Substitutions in an antibody Fv against a Streptomyces anti-sigma factor antagonist

The target was an anti-sigma factor antagonist from Streptomyces: MTTHEGVPVVRLHGDLDEENVHDLDRLLAAAAAEGSTRTVVDLSRAHFVDSSVLHALLDAHAAHERAGAVLVLAGPLHVPVRRLFEVTGTAPAFRMADSLEAAITW

The starting Fv, with heavy (HC) and light (LC) chains each numbered sequentially: VH: QVELVQSGAEVKKPGESLKISCKGSGYGFTSHAIGWVRQAPGKGLEWMGEIEPFIDDTEYSPSFQGQVTISADKSISTAYLQWSSLKASDTAMYYCARIGEEPPSYEYWGQGTLVTVSS VL: DIALTQPASVSGSPGQSITISCTGTSSDVGRFYIDSWYQQHPGKAPKLMIYEVSERPSGVSNRFSGSKSGNTASLTISGLQAEDEADYYCSSDVSNKSTIVFGGGTKLTVL

Every structure and binding outcome here was computed rather than measured.

Round 1 modified the binder with leucine in place of HC Phe54, and its predicted affinity fell sharply. The phenyl ring had rested against target His4, Glu101, Ile104 and Thr105, whereas the variant could not be placed reliably. Leucine is also hydrophobic, so greasiness alone was apparently not enough for this partly helical patch.

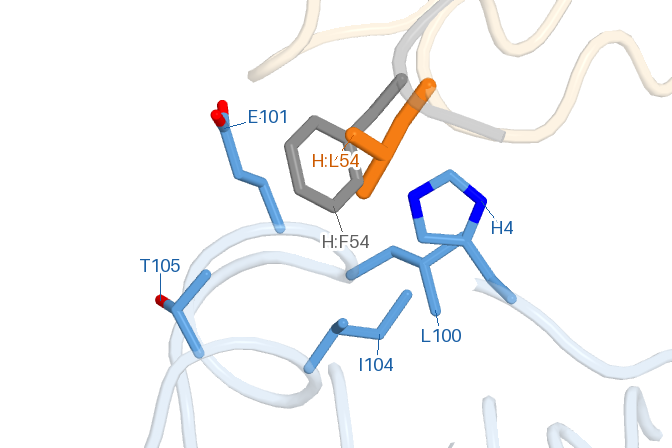
Leucine in place of HC Phe54 near target His4, Glu101 and Ile104, with the old side chain gray, the new one orange and target residues blue. These views use one predicted model apiece and draw its polar contacts as dashes; the text goes by what most predictions agree on, which may be fewer bonds.

In round 2, with histidine in place of LC Arg31, the binder was predicted to bind about as well as before. A salt bridge from CDR-L1 to target Asp15 dwindled to a glancing contact, as expected of a shorter, mostly neutral side chain. LC Ser98 gained packing against target His13, which may have compensated. The starting design remained the parent sequence.

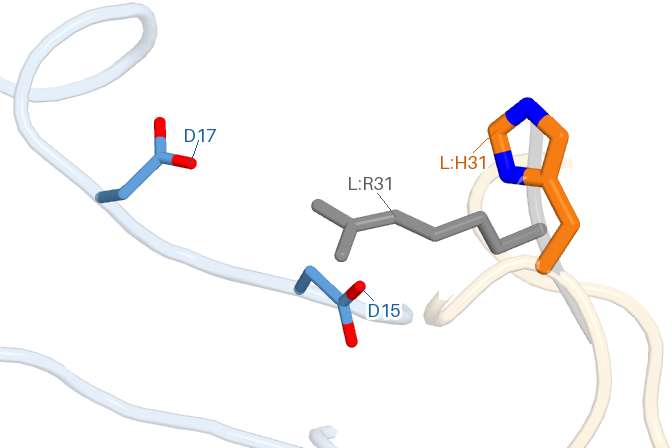
Histidine in place of LC Arg31, with target Asp15 and Asp17.

For round 3, with aspartate in place of HC Phe54, glutamine in place of LC Glu52 and phenylalanine in place of LC Asn96, the prediction was severely impaired binding. LC Glu52 had hydrogen-bonded to target His78, and LC Asn96 had made a backbone hydrogen bond to target His13. No dependable pose emerged. Putting a carboxylate beside target Glu101 and Ile104 looked unfavorable, but its effect was not isolated.

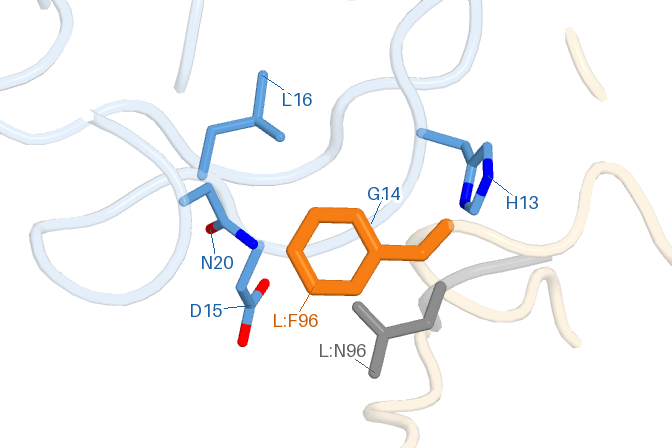
Phenylalanine in place of LC Asn96, overlaid on the parent's pose near target His13, Gly14 and Asp15.

The round 4 form, with leucine in place of HC Ser31, aspartate in place of HC Glu52 and arginine in place of LC Lys97, was predicted to perform far worse than the parent sequence. HC Ser31 and LC Lys97 had made backbone hydrogen bonds to target Glu101 and His13, respectively, while HC Glu52 had formed a salt bridge with target Arg11. Aspartate may have been too short to keep that bridge, though without a trustworthy pose the cause stayed open.

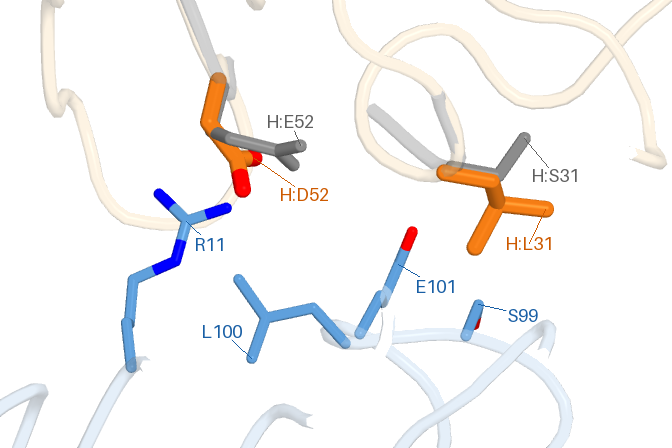
Leucine in place of HC Ser31 and aspartate in place of HC Glu52, overlaid on the parent's pose near target Arg11, Leu100 and Glu101.

In round 5, grafting in isoleucine in place of HC Phe54, glutamine in place of HC Asp57 and threonine in place of HC Pro104 greatly improved the modelled grip. HC Ile54 nestled against target Leu100, Glu101 and Ile104 and made a backbone hydrogen bond to target His4. Its branching close to the backbone may have fitted where leucine's shape had not.

In CDR-H3, Thr104 kept proline's contact with target His78 and added target Arg45. Nearby, HC Pro103 gained packing against target Leu77 and His78, and HC Glu102 paired with target Arg82. HC Gln57, however, gave up a salt bridge to target Arg11. All three substitutions entered the parent sequence.

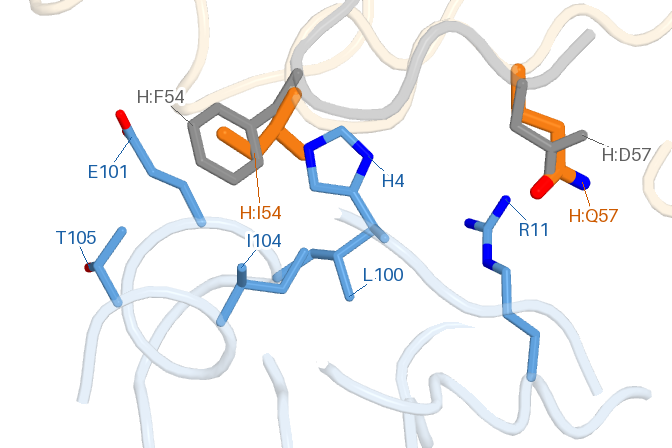
Isoleucine in place of HC Phe54 and glutamine in place of HC Asp57, with target His4, Arg11, Leu100 and Ile104.

Round 6 put aspartate back in place of HC Gln57, and predicted affinity rose. The neutral amide had only grazed target Arg11, whereas the carboxylate restored the salt bridge. This suggested that the previous gain had come from HC Ile54, HC Thr104 or both, in spite of the glutamine. The aspartate was kept.

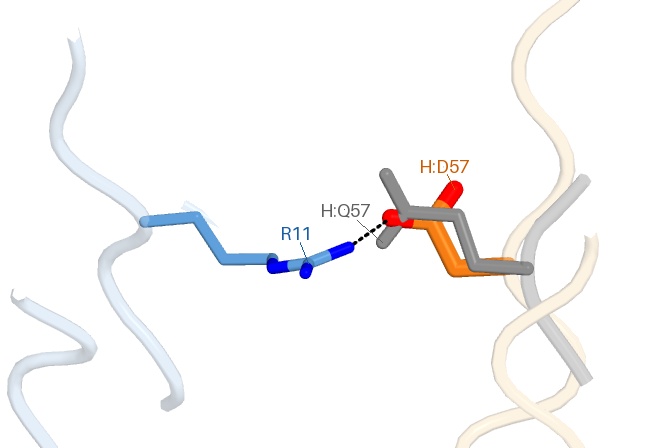
Aspartate in place of HC Gln57, with target Arg11.

With leucine in place of LC Tyr33, the round 7 binder was expected to bind far worse. The tyrosine had lain against target Gly14, Asp15 and His47, hydrogen-bonding to both the backbone and side chain of that aspartate. Leucine touched target His78 instead. This polar loop surface seemed to need a long, flat side chain with a hydrogen-bonding tip.

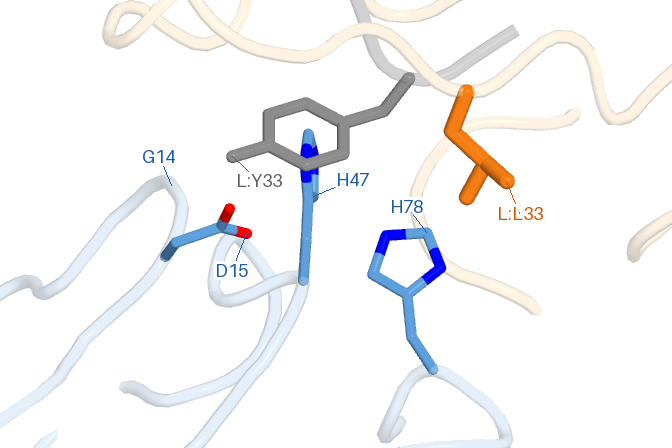
Leucine in place of LC Tyr33, with target Gly14, Asp15, His47 and His78.

For valine in place of LC Arg31 and glycine in place of LC Ser95, round 8 returned a prediction of impaired binding. Valine lost the salt bridge to target Asp15 and found no lasting contact, while LC position 95 stayed marginal. Since histidine had been tolerated at LC position 31, lost charge was probably not the whole explanation. Valine's shape or glycine's flexibility may have contributed.

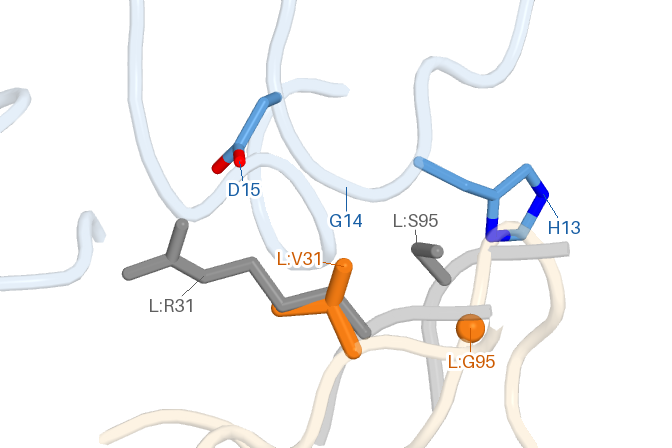
Glycine in place of LC Ser95 and valine in place of LC Arg31, with target His13, Gly14 and Asp15.

The round 9 form carried histidine in place of HC Thr104, threonine in place of LC Tyr33 and glutamate in place of LC Thr99, and was computed to bind far worse than the parent sequence. HC His104 kept target Arg45 but lost target His78. LC Thr33 touched target His47 without bonding to target Asp15, and LC Glu99 lost a faint contact with target Arg45. The missing tyrosine was a likely contributor, given round 7.

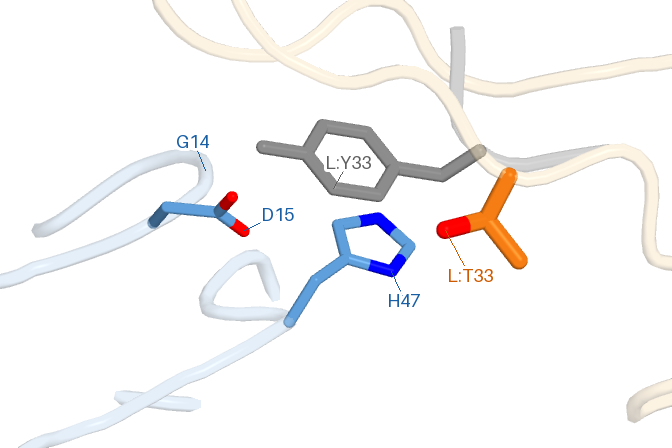
Threonine in place of LC Tyr33, with target Gly14, Asp15 and His47.

In round 10, introducing glutamine in place of LC Ser98 left the predicted grip essentially unchanged. Glutamine kept the hydrogen bond to target His13 and added packing there, but a backbone hydrogen bond to target Arg45 disappeared. The trade appeared roughly even, and the parent sequence kept serine.

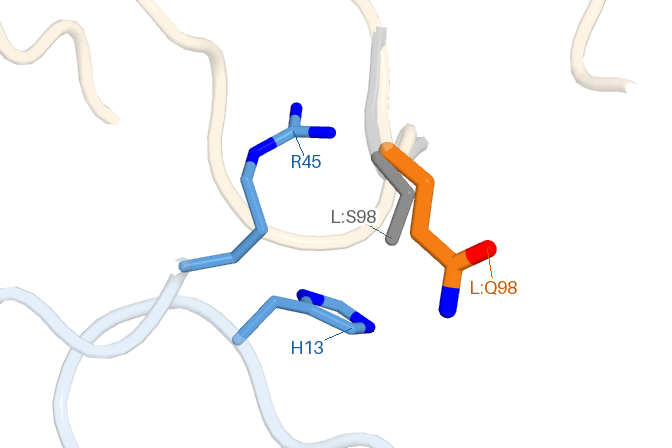
Glutamine in place of LC Ser98, with target His13 and Arg45.

Round 11 altered the binder with alanine in place of LC Tyr33 and histidine in place of LC Glu52, and computed affinity dropped steeply. Alanine could supply neither the tyrosine's ring nor its hydroxyl, and the CDR-L2 glutamate had both packed against and hydrogen-bonded to target His78 and Val79. The variant's placement was too uncertain to reveal new contacts.

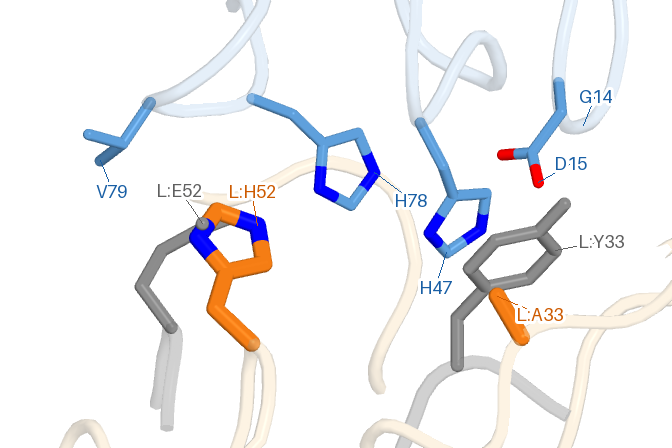
Alanine in place of LC Tyr33 and histidine in place of LC Glu52, with target Asp15, His47, His78 and Val79.

With serine in place of HC Glu102 and proline in place of LC Ser98, the round 12 binder was predicted to bind better. HC Ser102 gave up the salt bridge to target Arg82 and only brushed target His78. Proline exchanged serine's hydrogen bonds for packing against target His13, which gained hydrogen bonds from LC Asp93 and the backbone of LC Val94. Proline may have stiffened CDR-L3 in a suitable shape, although neither substitution was tested alone. Both were carried forward.

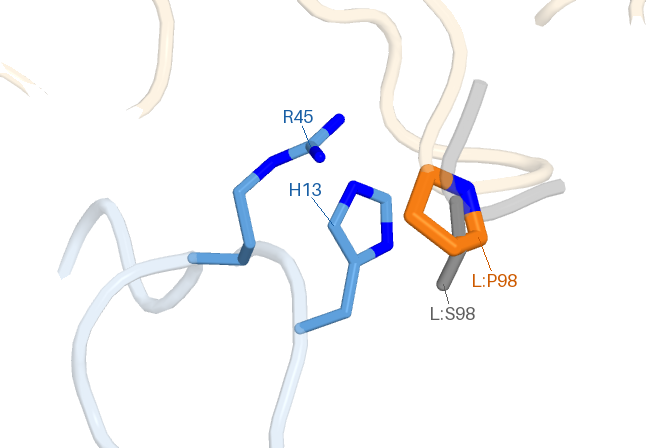
Proline in place of LC Ser98, with target His13 and Arg45.

For phenylalanine in place of LC Tyr33 and threonine in place of LC Asp93, the round 13 prediction was much weaker binding. Phenylalanine still lay against target Asp15 and His47 but lacked the hydroxyl for hydrogen bonding. Threonine kept a hydrogen bond to target His47 while losing the bond to target His13 and the salt bridge to target Arg45. Similar shapes apparently could not stand in for the polar groups, though the two losses could not be separated.

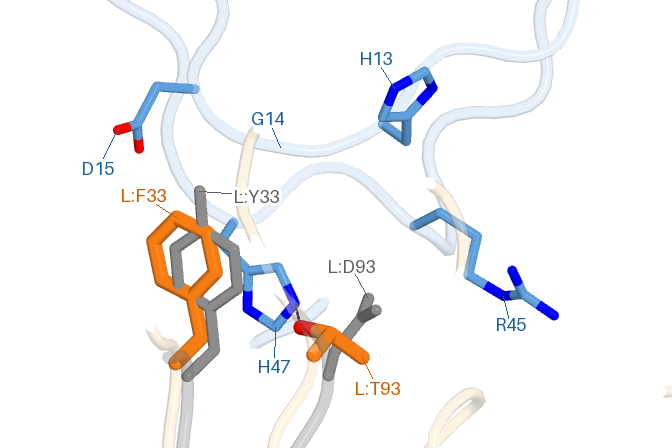
Phenylalanine in place of LC Tyr33 and threonine in place of LC Asp93, with target His13, Asp15, Arg45 and His47.

The round 14 form, with tyrosine in place of HC Ile55, serine in place of LC Tyr33 and tyrosine in place of LC Asp35, fared far worse than the parent sequence in the predictions. HC Tyr55 kept target Arg11 and Leu100 but traded target His4 for Val9 and Asp42. Neither new LC residue held a steady contact, and the binder shifted on the target. Added bulk, the loss of LC Tyr33 or both may have moved it.

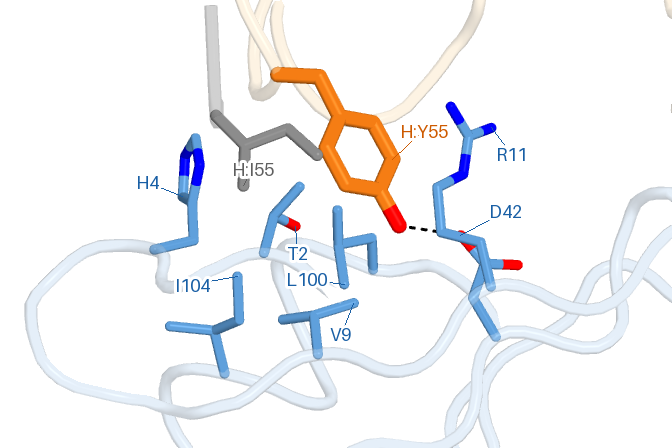
Tyrosine in place of HC Ile55, with target His4, Val9, Arg11, Asp42 and Leu100.

In round 15, grafting in tryptophan in place of HC Glu50, lysine in place of HC Ile54 and glutamate in place of HC Ser102 greatly loosened the modelled grip. The binder adopted a different pose, with HC Trp50 against target His78 and the other new residues making no stable contact. Losing the HC Glu50 salt bridge to target Arg45 and putting a charge at the hydrophobic HC position 54 were both plausible causes.

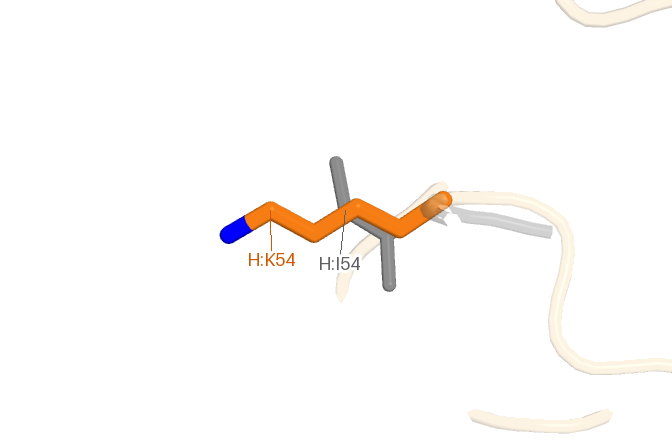
Lysine in place of HC Ile54, with the parent binder overlaid on the variant's pose.

Round 16 introduced asparagine in place of HC Pro103 and leucine in place of LC Pro98, and predicted affinity fell. HC Pro103 had fitted against target Ser44, Pro76 and His78, whereas asparagine only skimmed target Pro76. LC Leu98 contacted target His13 and Arg45, but LC Asp93 lost its hydrogen bond to that histidine. Removing the prolines may have relaxed both loops.

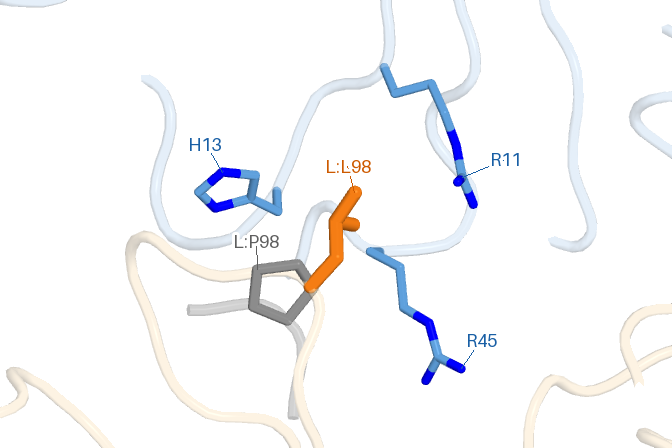
Leucine in place of LC Pro98, with target Arg11, His13 and Arg45.

The best design overall was the round 12 variant, predicted to bind far better than the start and with a confidently modelled interface. It differed from the start by HC Ile54, HC Ser102, HC Thr104 and LC Pro98: VH: QVELVQSGAEVKKPGESLKISCKGSGYGFTSHAIGWVRQAPGKGLEWMGEIEPIIDDTEYSPSFQGQVTISADKSISTAYLQWSSLKASDTAMYYCARIGESPTSYEYWGQGTLVTVSS VL: DIALTQPASVSGSPGQSITISCTGTSSDVGRFYIDSWYQQHPGKAPKLMIYEVSERPSGVSNRFSGSKSGNTASLTISGLQAEDEADYYCSSDVSNKPTIVFGGGTKLTVL

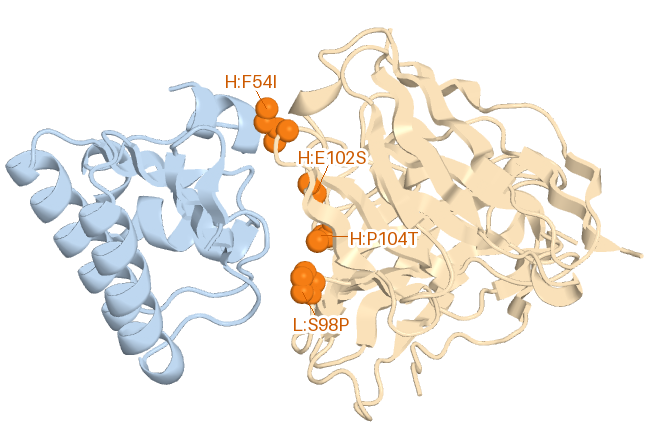
The whole final complex, with the target pale blue, the binder pale orange and side chains that differ from the start as orange spheres.

Overall, the predictions favored acidic side chains facing the target's arginines: HC Glu52 and Asp57 at target Arg11, and HC Glu50 and LC Asp93 at target Arg45. Of these, only HC Asp57 was tested alone. They also favored tyrosine at LC position 33, supplying a ring and a hydroxyl to the surface around target Asp15 and His47. Every variant without it ranked far worse.

The preferred design set isoleucines at HC positions 54 and 55 against the patch around target Leu100. It surrounded target His78 with HC Pro103, HC Thr104 and LC Glu52, and placed LC Pro98 beside target His13. Not every salt bridge was needed, as those from HC Glu102 and, in one variant, LC Arg31 were lost without a net predicted cost.

The predictions argued most directly against leucine at HC position 54 or LC position 33, and against neutralizing HC Asp57. On the weaker evidence of combined substitutions, they also disfavored a charge at HC position 54, bulky aromatics at HC positions 50 and 55, and replacing HC Pro103 and LC Pro98.